A phenylalanine at the very end of the target chain was the only aromatic residue in an otherwise helical, highly charged binding site. The target was a bacterial HEPN domain-containing protein, and the binder was a 112-residue nanobody. All structures and effects on binding described here came from computational prediction, not from experiment.

Target sequence: MKESLQSLIDKASRSLKAAERLLEERDFDFSASRSYYAMFYMAEALLFSKGLSFSKHSAVISAFYEYFVKPGIFPKELHQAFHHAFEQRQEGEYGFTRPFPEEEAQALLQKAKEFVEELKAHLVKGF

Starting nanobody: EVQLVESGGGLVQAGGSLRLSCVASGIIDSSDVLAWYRQPPGNERDWVATISRRRTDYADSVKGRFTVSRDNAKNTLYLQMNSLEPEDTATYYCWDLDQAIWGQGTLVTVSS

Co-folded model of the target and the binder:
């Protein structure tokens, strides 16, 4: 239980570091993908701390809203950023004819950093 | 491997102040979230304060009296405790979320 939670937190942190390196290397679509996964793993960690896990990405995003945004624990902007990153990941995978913009990758990374920090700060209150 | 060691606890009269320290054996600058907890005698552990890269948060019972800070050059987390009350009596622990480790604790006793 505790080891699985820490594994998800570690994956979130490592994904942020990877997104940063990819951004610096101008691999913007890969940076955006890692930014999304940072948010995804952190949301999974938070849900796991409540005894919840899901097999689908969309279920994780919906559960984050239902359990943490709808009750007012986090602002709607965090869910919007998470959902936006999910949509950008799907579009990037299907739209290889259009280069992913640098500014979009930068914005996603910044949102992912904020998302991960906010969720970590909340998670630590329940230990 | 990182280890955390708390210090600065002791006996203090109500209304007094103490500054707790938590020294890390590794580099705490790599940690996004650090926290203080306390465990009153015979009771469960309670969250006290959190410091992340962008903000600090406090339990309602300590707001305005306690201040958390970090000094990355010294690998040290601090808890400044002012206007201490007998209900603040507890063993105080620091926590590094990213390393998943606790310190051994430092006892604070506030007498009336």
């Amino acid at each position: 239980m505790k080891e699985s939670l820490q594994s998800l937190i570690d994956k979130a942190s490592r994904s942020l570091k990877a997104a940063e390196r990819l951004l610096e290397e101008r691999d913007f679509d890969f940076s955006a993908s890692r930014s999304y996964y940072a948010m995804f793993y952190m949301a999974e960690a938070l849900l796991f701390s409540k005894g919840l896990s899901f097999s689908k990405h969309s279920a994780v995003i919906s559960a984050f809203y239902e359990y943490f945004v709808k009750p007012g624990i986090f602002p709607k902007e965090l869910h919007q950023a998470f959902h936006h990153a999910f949509e950008q990941r799907q579009e990037g995978e299907y739209g290889f004819t259009r280069p992913f913009p640098e500014e979009e990758a930068q914005a996603l990374l910044q949102k992912a950093k904020e998302f991960v920090e906010e969720l970590k700060a909340h998670l630590v209150k329940g230990f | 491997e990182v280890q955390l060691v708390e210090s600065g606890g002791g006996l203090v009269q109500a209304g007094g102040s103490l500054r707790l320290s938590c020294v890390a054996s590794g580099i705490i600058d790599s940690s996004d979230v650090l926290a203080w907890y306390r465990q009153p005698p015979g009771n469960e552990r309670d969250w006290v304060a959190t410091i992340s890269r962008r903000r600090t948060d406090y339990a309602d019972s300590v707001k305005g009296r306690f201040t958390v800070s970090r000094d990355n050059a010294k690998n040290t987390l601090y808890l400044q405790m002012n206007s201490l009350e007998p209900e603040d009596t507890a063993t105080y622990y620091c926590w590094d979320l990213d390393q998943a480790i606790w310190g051994q604790g430092t006892l604070v006793t506030v007498s009336s």

Residues are numbered sequentially along each chain, not by an antibody scheme. Each round mutated the parent sequence, meaning the best nanobody so far, and was compared with it.

## Round 1: V33→Y

V33→Y in CDR1 was expected to reduce affinity sharply. The valine had rested against target K120, A121 and V124, whereas the mutant could not be placed reliably. Tyrosine was probably too large to fit against this helix.

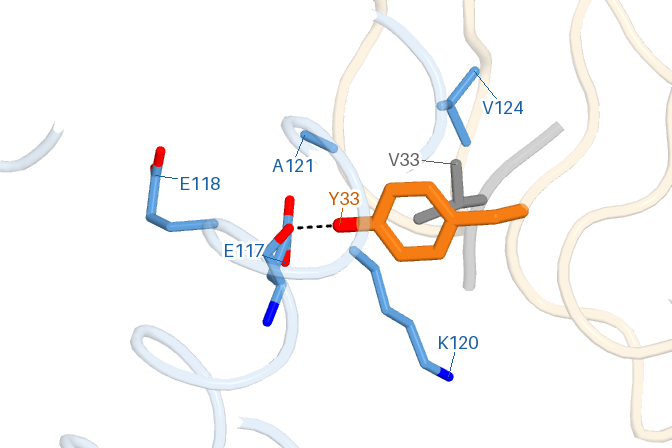
V33→Y near target K120, A121 and V124, with the old side chain gray, the new one orange and target residues blue. These views use one predicted model apiece and draw its polar contacts as dashes; a bond that most other predictions lack is treated as absent in the text.

## Round 2: L97→D + D98→S

The CDR3 pair L97→D + D98→S was computed to be highly unfavorable. L97 had lain against target I9, K120 and F127, and D98 had formed a salt bridge with K120. No dependable binding geometry emerged, and the losses of hydrophobic bulk and charge pairing could not be assessed separately.

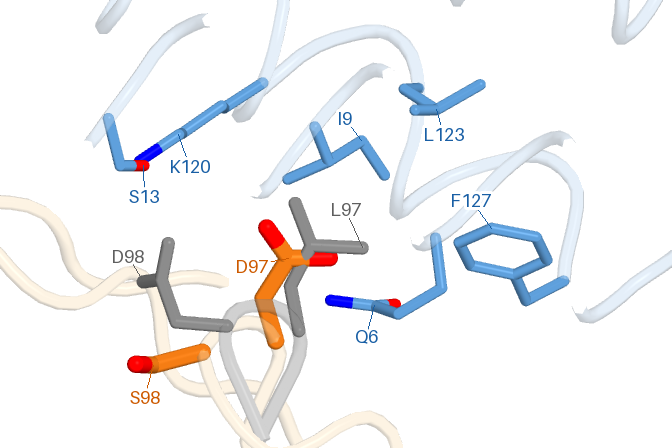
L97→D + D98→S overlaid on the parent pose, near target I9, K120 and F127.

## Round 3: V33→L + D57→F

V33→L + D57→F was far inferior by the score. V33 had sat against the target helix around A121, and D57 in CDR2 against target K125. Either larger side chain might have crowded the interface, but the modelled complex was too uncertain to tell.

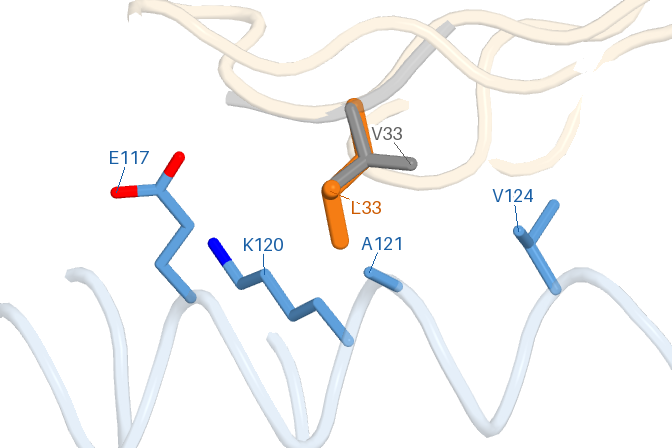
V33→L overlaid on the parent pose, near target K120, A121 and V124.

## Round 4: S52→I + L97→F

Combining S52→I + L97→F was expected to hurt considerably. Isoleucine lacked the hydroxyl of S52, a CDR2 residue that had hydrogen-bonded to target E117, while phenylalanine added bulk where leucine had met target I9 and F127. The mutant's placement was unresolved.

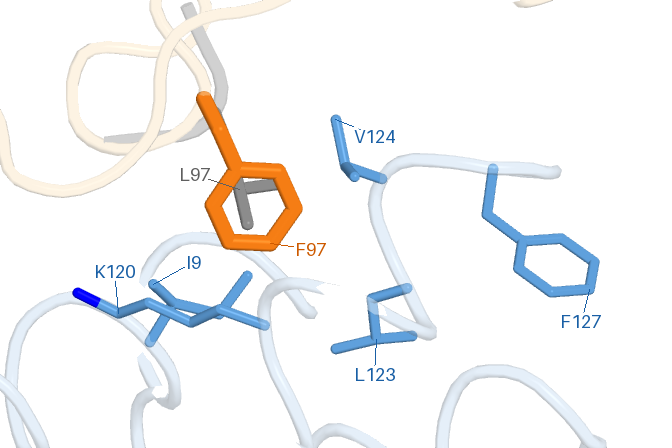
L97→F from the double mutant, near target I9, K120 and F127.

## Round 5: L97→F

Alone, L97→F was computed to be unfavorable, though less so than the pair. Its contacts again could not be assigned, but a rigid ring may have fitted poorly beside target I9 and F127. The comparison suggested that S52→I had carried an additional cost.

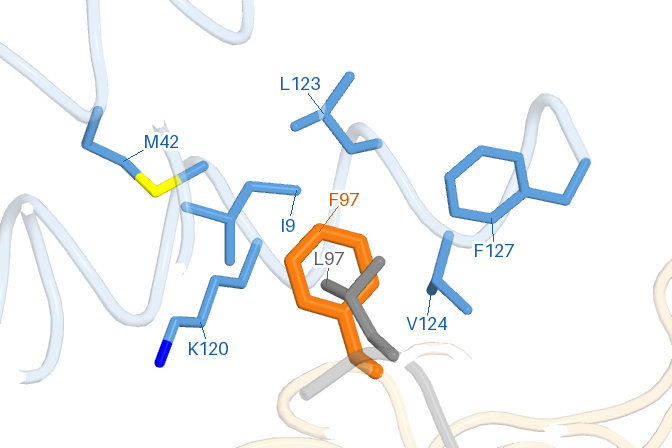
L97→F among target I9, L123, V124 and F127.

## Round 6: D98→Q

D98→Q was expected to reduce affinity greatly. A neutral amide could not reproduce the salt bridge to target K120, which may explain why no convincing complex was obtained.

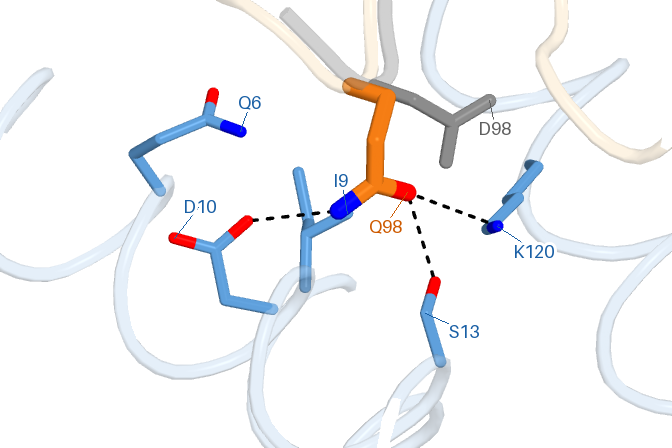
D98→Q near target Q6, S13 and K120.

## Round 7: D98→Y

D98→Y was also far inferior by the score, and its binding mode was uncertain. The similar results for two dissimilar neutral residues pointed to a preference for a short, acidic side chain near target K120.

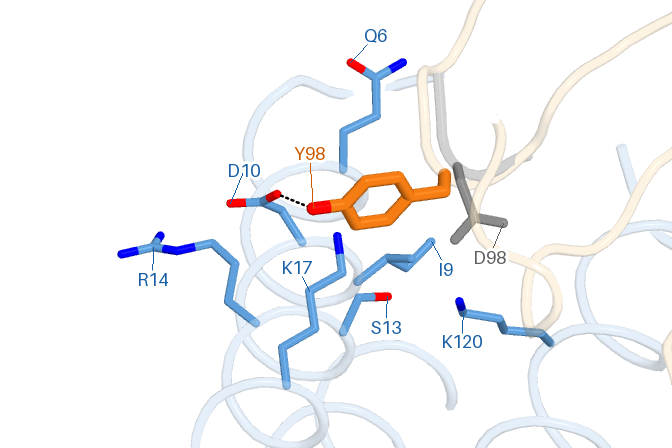
D98→Y near target D10, S13, K17 and K120.

## Round 8: R54→Y

R54→Y in CDR2 was computed to be roughly neutral and was not retained. Tyrosine gave up the salt bridge to target E117 but kept the packing and backbone hydrogen bond there, while binder V33 and T50 lost contact with target V124. The charge at position 54 therefore appeared dispensable.

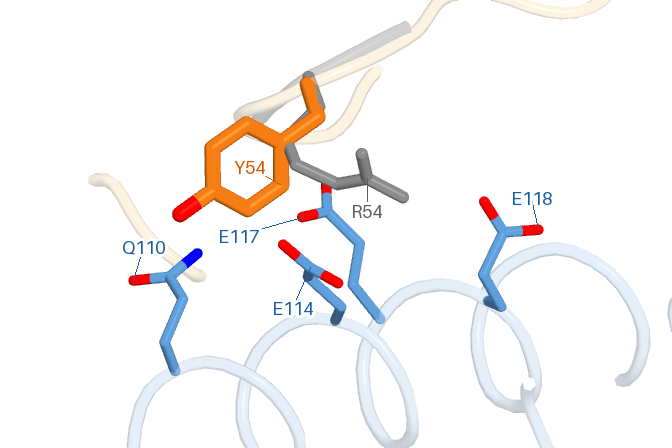
R54→Y near target E114, E117 and E118.

## Round 9: R53→L + L97→Q

R53→L + L97→Q was expected to hurt severely. R53 in CDR2 had bonded to target E117 only through its backbone, whereas L97 had supplied hydrophobic packing. A polar group beside target I9 and F127 was a plausible cause, but neither mutation was isolated and the mutant's orientation was unreliable.

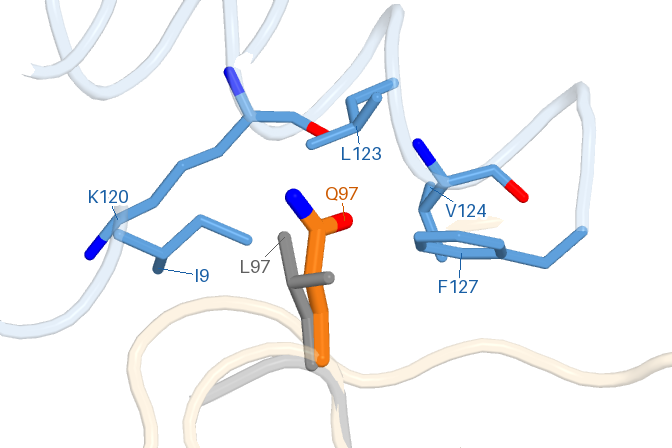
L97→Q overlaid on the parent pose, near target I9, V124 and F127.

## Round 10: T50→V

T50→V in CDR2 was expected to enhance affinity and entered the parent sequence. Both residues contacted target A121 and V124. Exchanging a hydroxyl for a methyl preserved the shape and probably suited this nonpolar patch better.

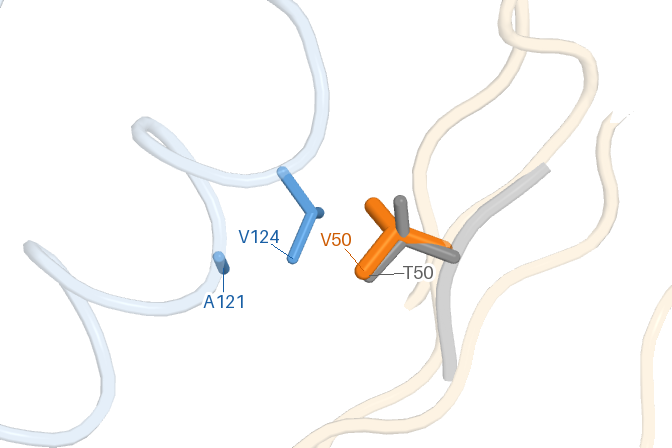
T50→V beside target A121 and V124.

## Round 11: S52→T + R53→V

S52→T + R53→V was superior by the score, and both mutations were carried forward. T52 kept the hydrogen bond and packing with target E117, and V53 kept the backbone bond to it. Elsewhere, binder A35 and D57 stopped packing against target V124 and K125, respectively. The contacts did not explain the gain, although the β-branched residues may have steadied CDR2.

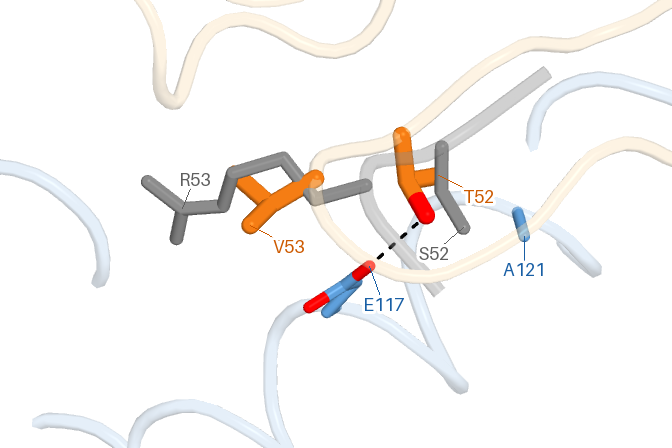
S52→T + R53→V near target E117 and A121.

## Round 12: D57→E + Q99→I

D57→E + Q99→I was computed to be unfavorable. E57 preserved the salt bridge that D57 by now made with target K125 and added packing, while CDR3 position 99 had no persistent target contact in either form. Binder V33 and A35 gained packing, but R54 lost its backbone bond to target E117 and A100 left target Q6.

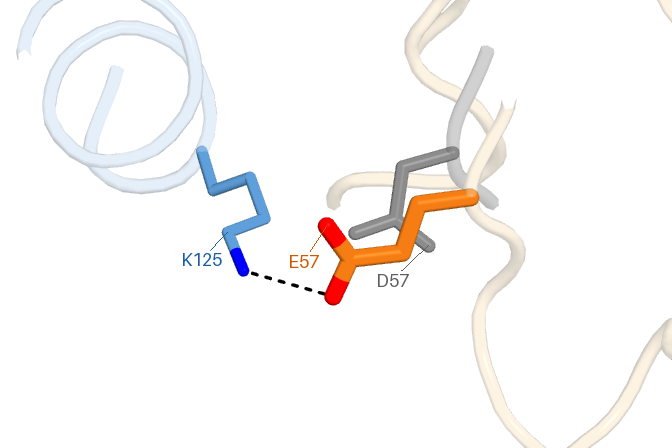
D57→E from the double mutant, beside target K125.

## Round 13: D57→E

By itself, D57→E was expected to leave affinity about unchanged and was not adopted. Glutamate again paired with and lay against target K125, so either acid seemed adequate. This implicated Q99→I, alone or in combination, in the previous decline.

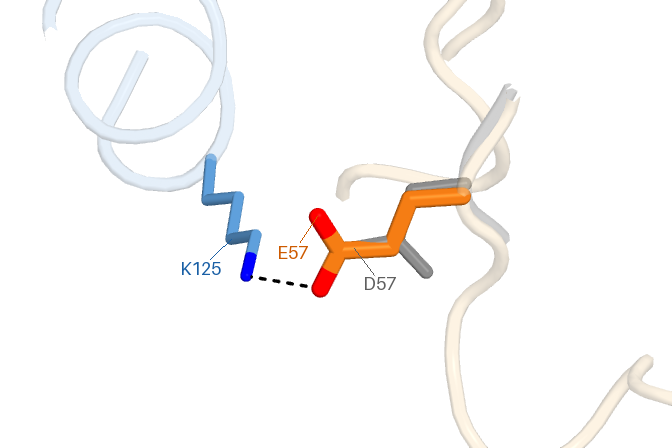
D57→E beside target K125.

## Round 14: R54→P

R54→P was computed to be strongly unfavorable. Arginine had lain across target E114 and E117, holding the latter by a salt bridge and a backbone hydrogen bond. Proline only grazed E117, and binder T52 also lost its hold there. Since tyrosine had been tolerated, proline's missing backbone NH and constrained ring were likelier causes than the lost charge.

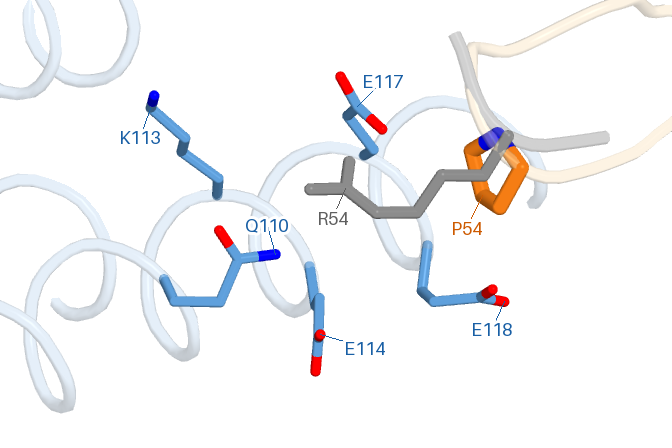
R54→P near target E114, E117 and E118.

## Round 15: W95→Y

W95→Y in CDR3 was expected to help and joined the parent sequence. Both rings packed against target F127, so the contacts offered no clear reason. The smaller ring may have fitted more comfortably beside the target's terminus.

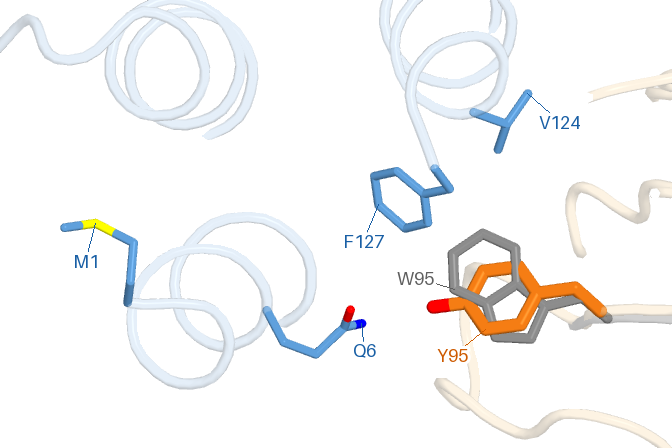
W95→Y near target Q6, V124 and F127.

## Round 16: T52→D

A large reduction in affinity was expected from T52→D. The hydrogen bond to target E117 gave way to a close, presumably repulsive approach of negative charges. Despite some new packing nearby, binder R54 lost its backbone bond and packing with E117, and binder D29 lost its salt bridge to target K17.

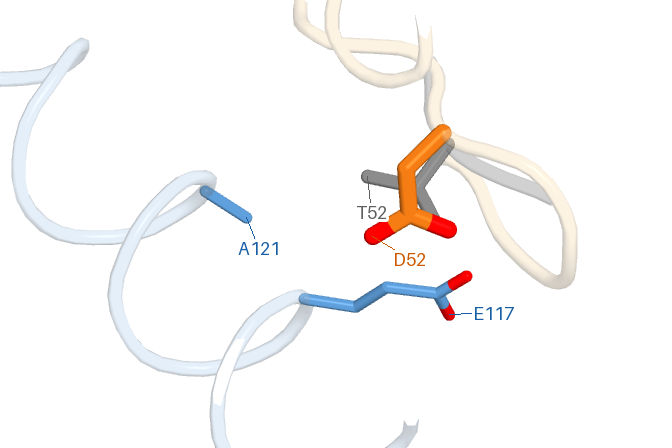
T52→D near target E117 and A121.

## Round 17: V50→F

V50→F was inferior by the score. Phenylalanine kept contact with target A121 and V124 and reached K125, while binder D32 and R54 gained salt bridges to target K120 and E118, respectively. These additions did not account for the decline, which may have reflected strain from the larger ring.

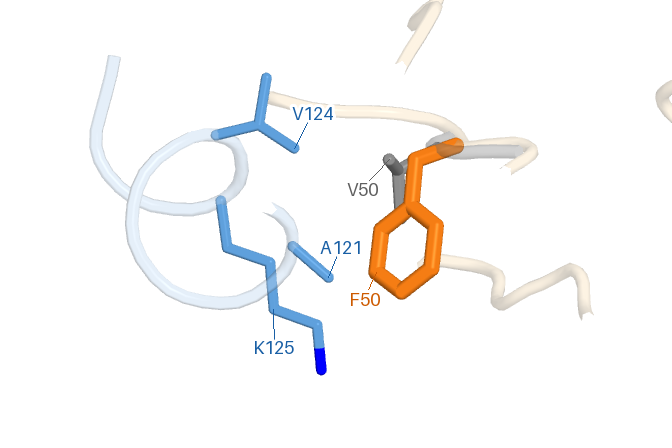
V50→F beside target A121, V124 and K125.

## Round 18: T52→V + D98→V

Together, T52→V + D98→V were expected to hurt substantially. V52 still touched target E117, but both it and binder R54 lacked the earlier hydrogen bonds there. Position 98 exchanged a hydrogen bond to target S13 and the K120 salt bridge for a backbone bond to target Q6. Either loss of polar chemistry could have been responsible.

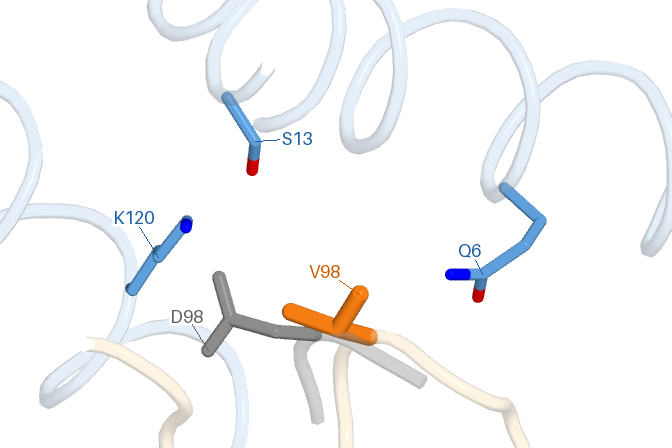
D98→V near target Q6, S13 and K120.

## Round 19: S31→D

S31→D in CDR1 was about level with the parent sequence by the score and was not kept. Serine had only brushed target K17, and aspartate formed no lasting contact despite its complementary charge.

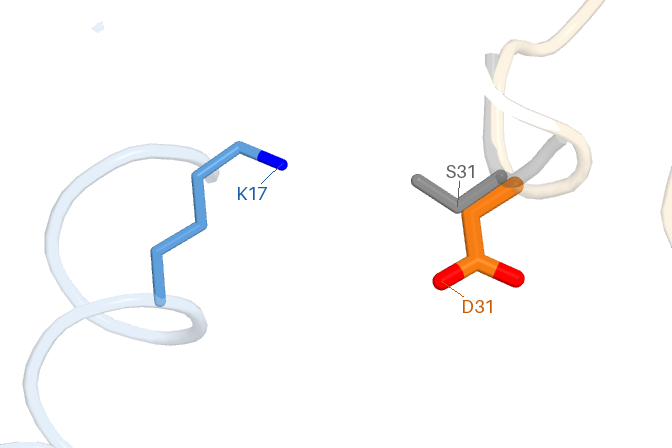
S31→D near target K17.

## Final design and target preferences

The best design, from round 15, carried T50→V + S52→T + R53→V + W95→Y. It was far superior to the start by the score, and its interface was predicted with confidence.

Final nanobody: EVQLVESGGGLVQAGGSLRLSCVASGIIDSSDVLAWYRQPPGNERDWVAVITVRRTDYADSVKGRFTVSRDNAKNTLYLQMNSLEPEDTATYYCYDLDQAIWGQGTLVTVSS

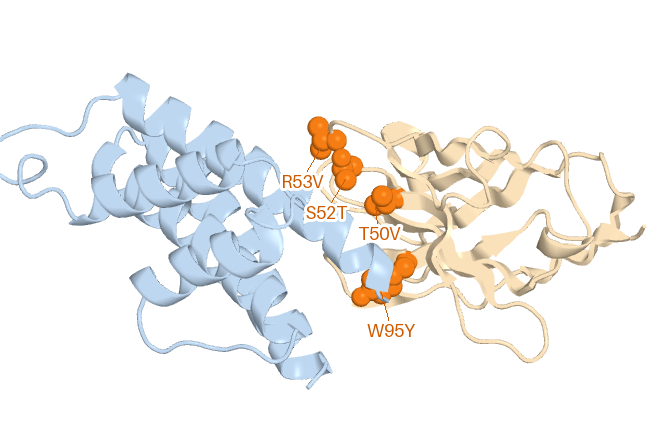
The final complex, with the target pale blue, the binder pale orange and side chains that differ from the start as orange spheres.

The predictions favored closely sized hydrophobic side chains on the target's last helix and terminus: binder V33 against K120, V50 against A121 and V124, L97 against K120, V124 and F127, and Y95 against F127. The untested framework residues Y37 and W47 also contacted this end of the target.

Around this core, they favored a small hydroxyl-bearing residue at binder position 52 and a free backbone NH at 54, both facing target E117, and aspartate at 98 facing target S13 and K120. Either acid served at 57, opposite target K125. Binder D29 and R55, neither of them varied, paired with target K17 and E118, respectively.

The predictions disfavored aromatic bulk at binder positions 33, 50 and 97, an acid at 52, proline at 54 and neutral replacements at 98. Polar residues at 97 also fared poorly, although they were tested only in pairs. The computed gains came from mutations that refined side chains while keeping their positions' existing contacts.